Target, the cupin domain protein of Fannyhessea vaginae: MPIQDEQTSRAFLGIVQNLPITREGIVSKVPFETKNMQVSVFSVAKGQEISEHTSPKAVIVTLISGALNFTVGQAVHHMVAGDFIYLAPNEPHALSACEDSRVQLVMFSAK

Starting antibody Fv, with VH and VL each numbered sequentially: VH: QVQLVQSGAEVKKPGASVKVSCKAFGYTFTREDMHWVRQAPGQGLEWVGWIMPYASITNYAQKFQGRVTMTRDTSISTAYMELSRLRSDDTAVYYCARLHYKEDAFDIWGQGTMVTVSS VL: DIQMTQSPSSVSASVGDRVTIACRASESISSYLNWYQQRPGKAPQLLIYAASSLQSGVPSRFSGSGSGTDFTLTINSLQPEDFATYYCQQSYGFRYTFGGGTKLEIK

All structures and binding outcomes described here are computed predictions, not measurements.

## Round 1

VL Tyr92 rests against target Asn36 and Ser109, and its backbone hydrogen-bonds to Lys57 and Ser109. Should I worry that Tyr92→Leu might wreck binding?

Result: No, predicted binding improves, and this becomes the template, the design that further mutations build on. Leucine touches target Lys35 and Asn36 and keeps the Ser109 bond, suggesting that a smaller hydrophobic side chain suffices here.

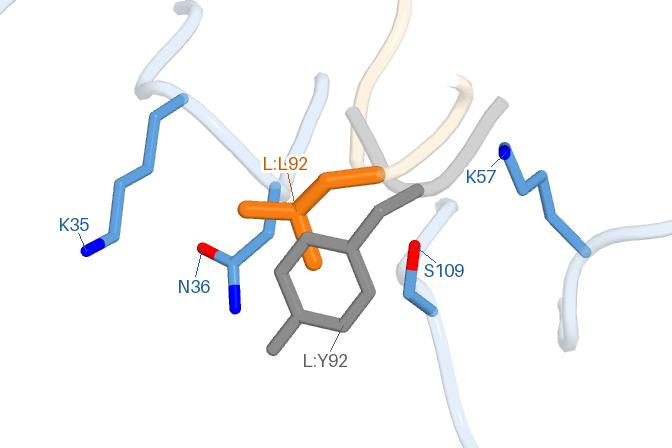
VL Tyr92→Leu, old side chain gray and new orange, with target Lys35, Asn36, Lys57 and Ser109 in blue. Here and below, any dashes link polar atoms that lie close in one sampled model; the text counts only contacts that most of the models share.

## Round 2

VH Ala55 grazes target Phe42, and VH Tyr101 touches target Thr54 and Asn90. The VL Gly93 backbone bonds to target Lys57, and VL Arg95 pairs with target Glu33. Does VH Ala55→Asp/Tyr101→Ile with VL Gly93→Asp/Arg95→Gln hurt binding?

Result: Yes, predicted binding suffers badly. No reliable complex emerges, though losing a salt bridge and placing charge beside target Phe42 could both contribute.

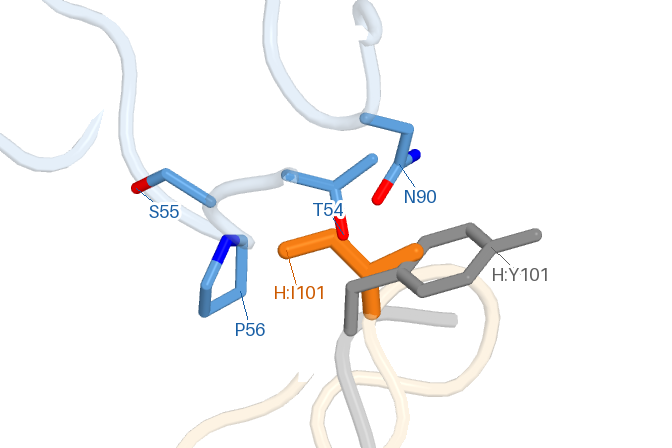
VH Tyr101→Ile with target Thr54, Ser55, Pro56 and Asn90.

## Round 3

In VH, Phe29 has no steady contact, Tyr54 touches target Ile50 and His53, Tyr101 meets target Thr54 and Asn90, and Asp104 contacts target Pro56 and Lys57. Does VH Phe29→Arg/Tyr54→Phe/Tyr101→Ala/Asp104→Asn gain or lose affinity?

Result: It gains predicted affinity and becomes the template. VH Arg29 forms a salt bridge with target Glu52, while VH Arg31 switches to a backbone bond there. VH Phe54 adds target Ser51, and VH Asn104 keeps target Pro56 but loses the Lys57 salt bridge. VH Ala101 adds target Ser55 and Pro56, perhaps because its small size lets the loop approach, but no single mutation can be credited.

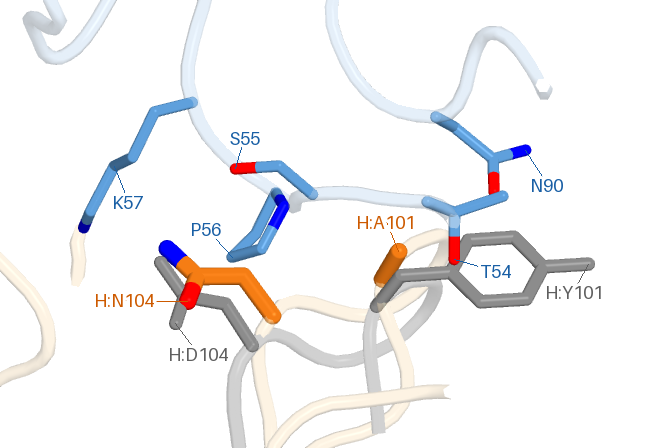
VH Tyr101→Ala/Asp104→Asn with target Thr54, Pro56, Lys57 and Asn90.

## Round 4

VH Thr30 and Phe54 lie along target Ile50 to Thr54, while VH Leu99 and Ala101 share target Pro56. What does VH Thr30→Ile/Phe54→Pro/Leu99→Ala/Ala101→Phe do to affinity?

Result: It sharply reduces predicted affinity, leaving the antibody's placement uncertain. Losing the threonine's hydrogen bond to target Glu52 and the ring at VH 54 may contribute.

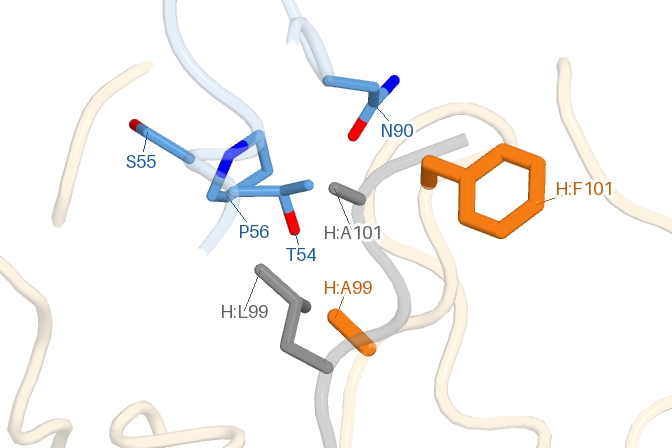
VH Leu99→Ala/Ala101→Phe with target Thr54, Pro56 and Asn90.

## Round 5

VH Phe54 touches target Ile50, Ser51 and His53, VH Ala101 and Asn104 meet target Pro56, and VL Leu92 meets target Asn36. Is VH Phe54→Tyr/Ala101→Tyr/Asn104→Asp with VL Leu92→Tyr cause for worry?

Result: Yes, binding is predicted to worsen greatly, with no dependable structure. All four residues were accommodated in the starting design, so this may reflect undoing earlier gains more than an outright clash.

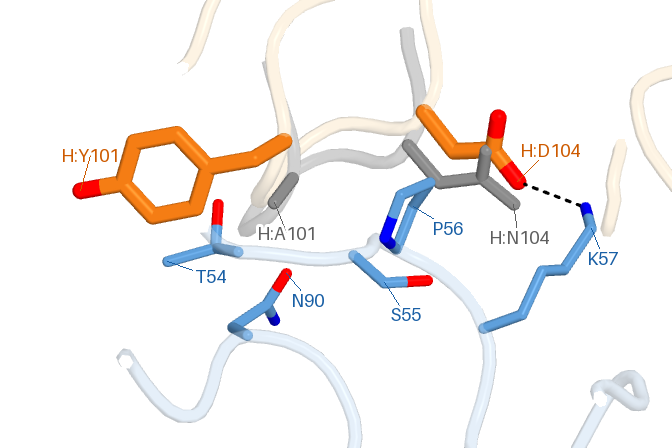
VH Ala101→Tyr/Asn104→Asp with target Thr54, Pro56, Lys57 and Asn90.

## Round 6

VH Ile57 sits against target Ser28, Val30 and Phe42, and VH Leu99 against target Pro56. Does VH Ile57→Leu/Leu99→Asp hurt binding?

Result: Yes, modelled binding weakens. VH Leu57 retains only target Phe42, and VH Asp99 still meets target Pro56. Leucine's different branching may cover the strands less well, and a carboxylate probably suits the nonpolar proline poorly.

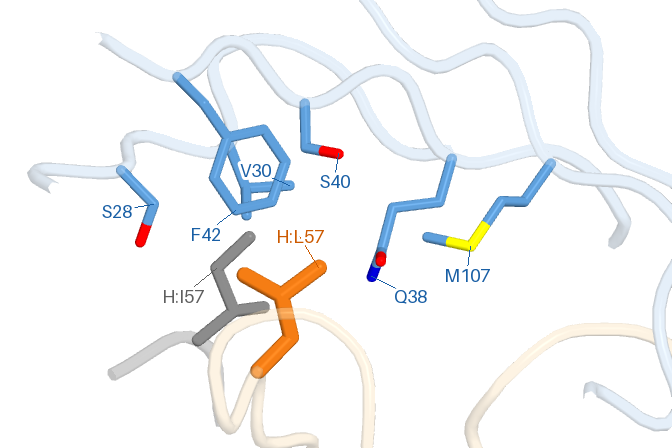
VH Ile57→Leu with target Ser28, Val30 and Phe42.

## Round 7

VH Arg29 pairs with target Glu52. VL Arg95 pairs with target Glu33, touches Ile3 and bonds to the Met1 backbone. Does affinity rise or fall with VH Arg29→Phe and VL Arg95→His?

Result: Predicted affinity falls. The phenylalanine finds no steady partner, and the histidine keeps only target Ile3. VH Arg31 regains its salt bridge to target Glu52, apparently too little to offset the two lost.

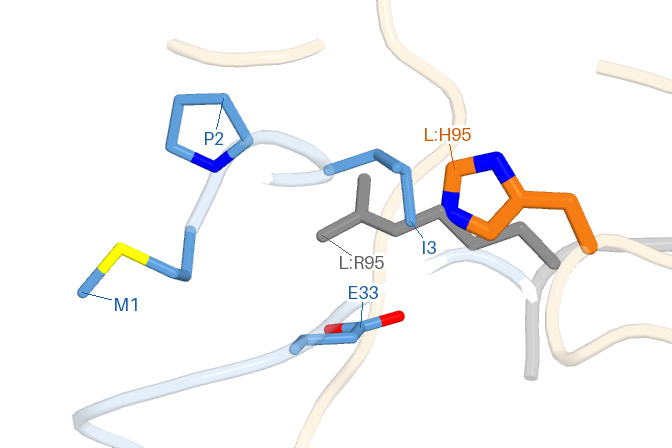
VL Arg95→His with target Met1, Pro2, Ile3 and Glu33.

## Round 8

VH Arg31 makes backbone bonds with target Glu52 and Thr54, and VH Ser56 skims target Ser28. VL Tyr32 contacts target Ser109 to Lys111, and VL Gly93 bonds to target Lys57 and Ser109. How does VH Arg31→Leu/Ser56→Leu with VL Tyr32→Gln/Gly93→Ile affect affinity?

Result: Computed affinity drops steeply, and the new contacts are unresolved. A branched residue replacing glycine might distort the hydrogen-bonded VL loop.

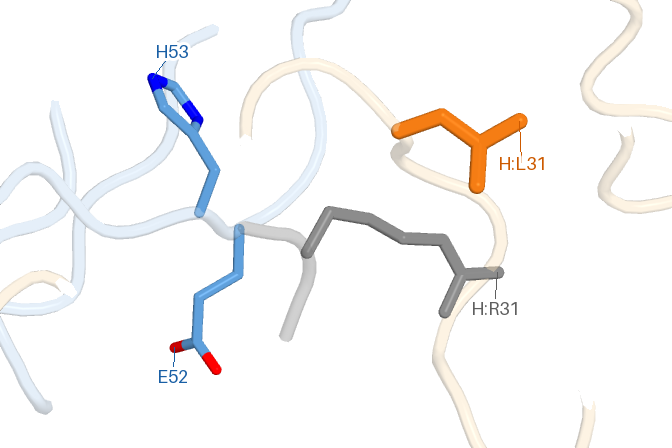
VH Arg31→Leu, overlaid on the template's pose, with target Glu52 and His53.

## Round 9

VH Glu32 brushes target Thr54, while VH Ile57 covers target Ser28, Val30 and Phe42. Should I be concerned about VH Glu32→Ala/Ile57→Val?

Result: Yes, binding is expected to worsen. The alanine has no stable contact and the valine loses target Ser28, so the shorter side chains probably cover too little surface.

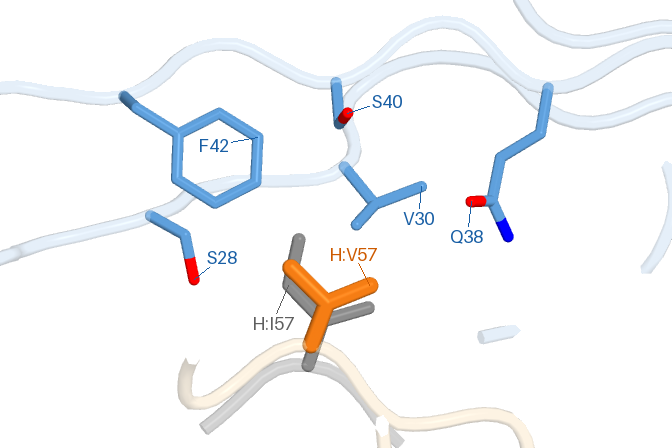
VH Ile57→Val with target Ser28, Val30 and Phe42.

## Round 10

The VH Lys102 backbone bonds to target Asn90, and VL Leu92 leans on target Asn36. Does VH Lys102→Asn with VL Leu92→Ser harm binding?

Result: Yes, predicted binding declines. The asparagine bonds to target Asn90, and the serine backbone to target Ser109. Packing against target Asn36 disappears, which may outweigh the added bond.

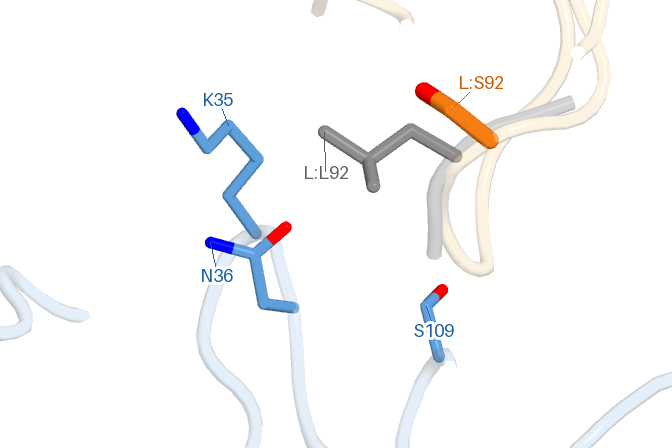
VL Leu92→Ser with target Lys35, Asn36 and Ser109.

## Round 11

VH Arg29 and Thr30 hold target Glu52, VH Ser56 grazes target Ser28, and VH Ala101 lies along target Thr54 to Pro56. Does VH Arg29→Phe/Thr30→Asp/Ser56→Asp/Ala101→Tyr gain or lose affinity?

Result: It loses much predicted affinity and yields no trustworthy complex. Removing a positive charge and adding a negative one beside target Glu52 plausibly causes repulsion.

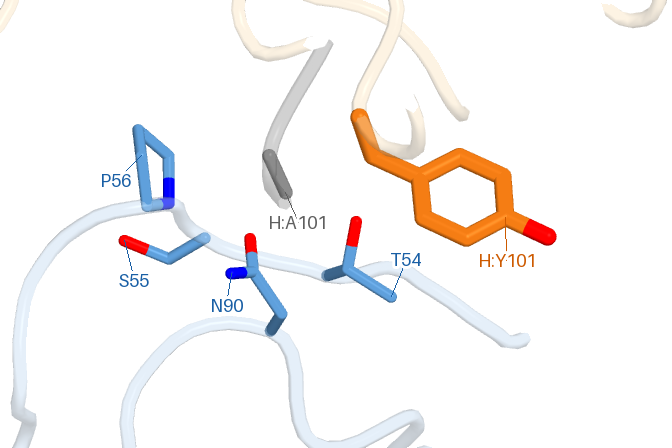
VH Ala101→Tyr with target Thr54, Ser55, Pro56 and Asn90.

## Round 12

VH Thr30 hydrogen-bonds to target Glu52 and lies along Glu52, His53 and Thr54. What does Thr30→Tyr do to affinity?

Result: Predicted affinity is about the same, and the template stays. The tyrosine additionally reaches target Pro92, but the threonine's hydrogen bond and both VH Arg31 backbone bonds vanish. Extra packing seems to balance lost bonding.

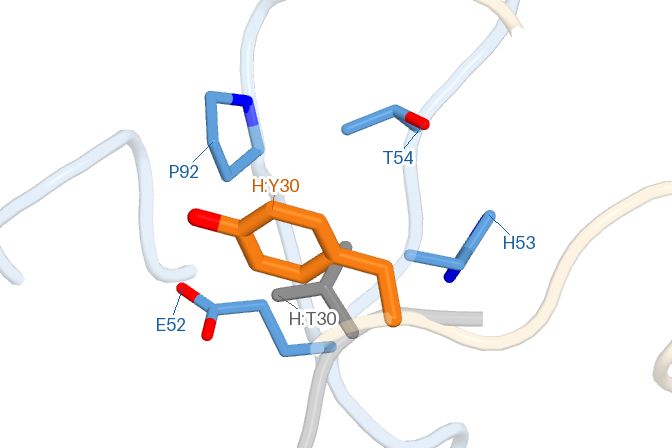
VH Thr30→Tyr with target Glu52, His53, Thr54 and Pro92.

## Round 13

VH Phe54 rests on target Ile50, Ser51 and His53, and VH Asn104 on target Pro56. Should I worry about VH Phe54→Ser/Asn104→Ile?

Result: Yes, predicted binding is far worse, with no settled arrangement. Serine probably cannot replace the ring's hydrophobic surface, though the isoleucine may share the blame.

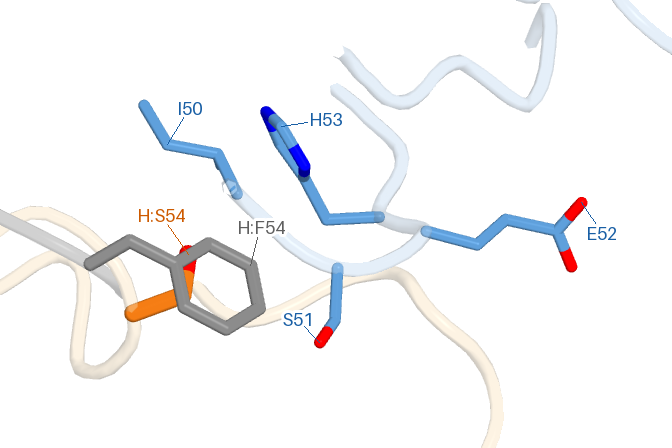
VH Phe54→Ser, overlaid on the template's pose, with target Ile50, Ser51 and His53.

## Round 14

VH Ala101 touches target Thr54, Ser55, Pro56 and Asn90, while VL Ser30 just reaches target Lys111. Does VH Ala101→Val with VL Ser30→Glu hurt binding?

Result: Yes, modelled binding deteriorates greatly, even though the glutamate forms a salt bridge with target Lys111. The valine loses target Asn90, and contacts shift around VH Phe54. Its branching may change how VH sits, but neither mutation is tested alone.

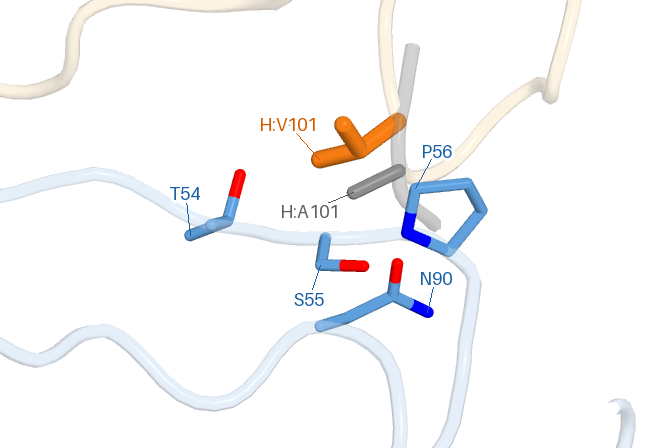
VH Ala101→Val with target Thr54, Ser55, Pro56 and Asn90.

## Round 15

VH Arg29 and VL Arg95 pair with target Glu52 and Glu33 respectively. VH Ser56 skims target Ser28, and VH Ala101 adjoins target Pro56 and Asn90. Does VH Arg29→Phe/Ser56→Asn/Ala101→Tyr with VL Arg95→His raise or lower affinity?

Result: It greatly lowers predicted affinity, leaving no reliable contacts to inspect. The arginine replacements cost less in round 7, so the added tyrosine or asparagine probably deepens the loss.

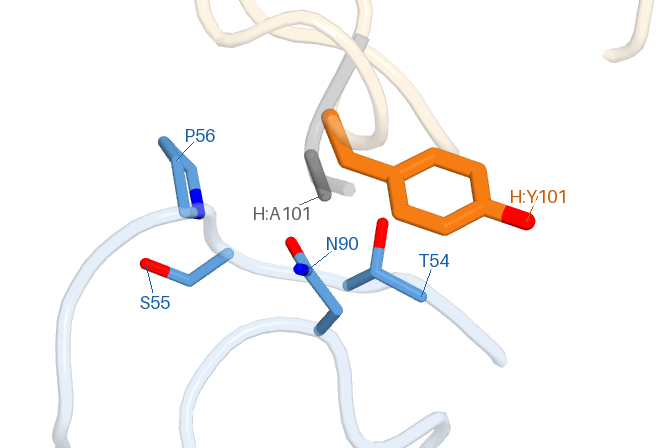
VH Ala101→Tyr beside target Thr54, Ser55, Pro56 and Asn90.

## Round 16

VH Lys102 and Asn104 contact target Asn90 and Pro56 respectively. VL Phe94 nestles among target Met37, Gln38, Lys57 and Met107, and VL Arg95 pairs with target Glu33. What happens to affinity with VH Lys102→His/Asn104→Leu and VL Phe94→Trp/Arg95→Met?

Result: Predicted affinity plunges, and the binding geometry is uncertain. Methionine cannot keep the salt bridge, and tryptophan may overfill the phenylalanine's site.

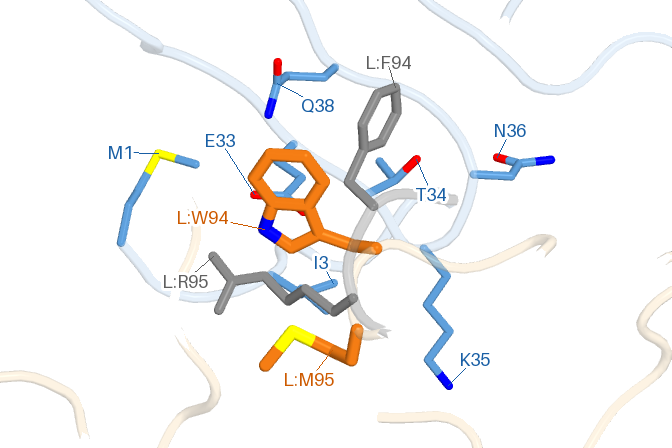
VL Phe94→Trp/Arg95→Met, overlaid on the template's pose, with target Met1, Ile3, Glu33 and Gln38.

## Round 17

VH Arg31 bonds backbone to backbone with target Glu52 and Thr54, and VH Ala55 touches target Phe42. Should I fear that VH Arg31→Leu/Ala55→Pro will spoil binding?

Result: No, predicted binding improves, and both mutations join the template. The leucine keeps both backbone bonds and adds target His53, suggesting that round 8 suffered from its other mutations. The proline contacts target Ser28, Phe42 and Leu105, with a backbone bond to Ser28, while VH Phe54 gains target Ile26 and Phe42. Fuller coverage of these largely hydrophobic strands may help, though the two mutations' effects cannot be separated.

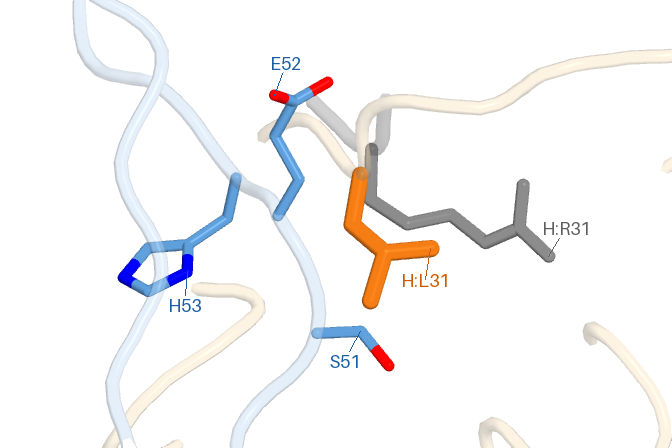
VH Arg31→Leu with target Ser51, Glu52 and His53.

## Round 18

VH Met52 touches target Met107, and VL Ser91 grazes target Lys57. VL Glu27 and Arg95 form salt bridges with target Lys35 and Glu33 respectively. Does VH Met52→Val with VL Glu27→Tyr/Ser91→Lys/Arg95→Glu hurt binding?

Result: Yes, predicted binding is much weaker, with no convincing complex. The mutations remove two salt bridges and probably put like charges near target Lys57 and Glu33.

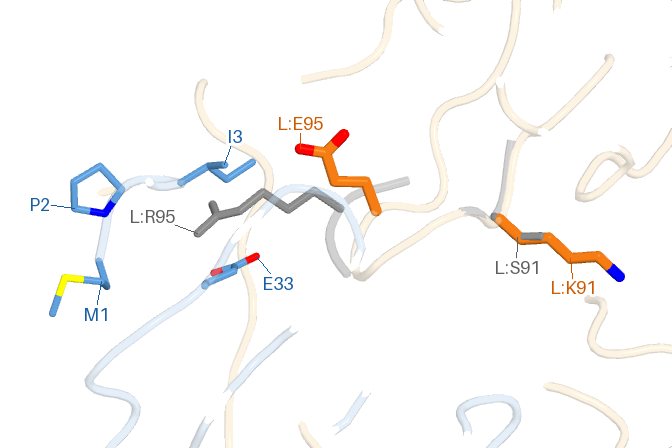
VL Ser91→Lys/Arg95→Glu, overlaid on the template's pose, with target Met1, Ile3 and Glu33.

## Which design comes out best?

The round 17 template is predicted to bind far better than the start, with moderate confidence in its interface. It carries VH Phe29→Arg/Arg31→Leu/Tyr54→Phe/Ala55→Pro/Tyr101→Ala/Asp104→Asn and VL Tyr92→Leu.

Final sequence: VH: QVQLVQSGAEVKKPGASVKVSCKAFGYTRTLEDMHWVRQAPGQGLEWVGWIMPFPSITNYAQKFQGRVTMTRDTSISTAYMELSRLRSDDTAVYYCARLHAKENAFDIWGQGTMVTVSS VL: DIQMTQSPSSVSASVGDRVTIACRASESISSYLNWYQQRPGKAPQLLIYAASSLQSGVPSRFSGSGSGTDFTLTINSLQPEDFATYYCQQSLGFRYTFGGGTKLEIK

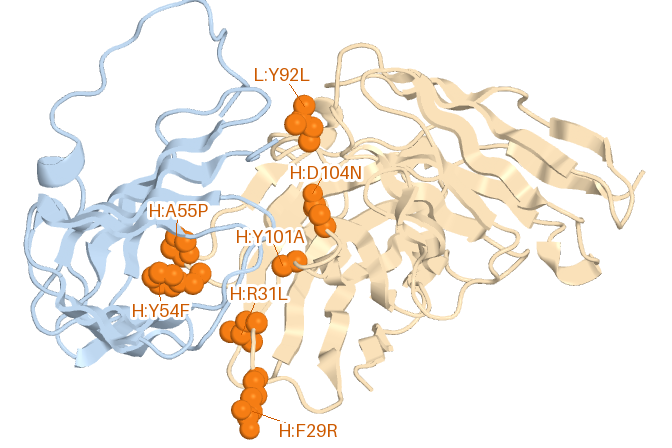
The final complex, target pale blue and antibody pale orange, with side chains that differ from the start as orange spheres.

## What does this target want from a binder?

On the target's strands, the predictions favor hydrophobic side chains: VH Phe54, Pro55 and Ile57 across target Ile26, Val30, Phe42 and Leu105, with VH Met52 and VL Phe94 at target Met107.

On its loops, they favor a close fit: small VH Ala101 beside target Pro56 and Asn90, nonpolar VH Leu99 at target Pro56, and VL Leu92 at target Asn36. VH Leu31 and VL Gly93 supply backbone hydrogen bonds, and VH 30 accepts threonine or tyrosine.

They also favor complementary charges, with VL Arg95 facing target Glu33 and VL Glu27 facing target Lys35. The case for VH Arg29 is less certain, since it is not among the final design's steady contacts.

Although most mutations come in groups, the predictions argue against enlarging VH Ala101 or VL Gly93, removing the ring at VH 54, reshaping VH Ile57, replacing VL Arg95, or putting acidic side chains against nonpolar surfaces.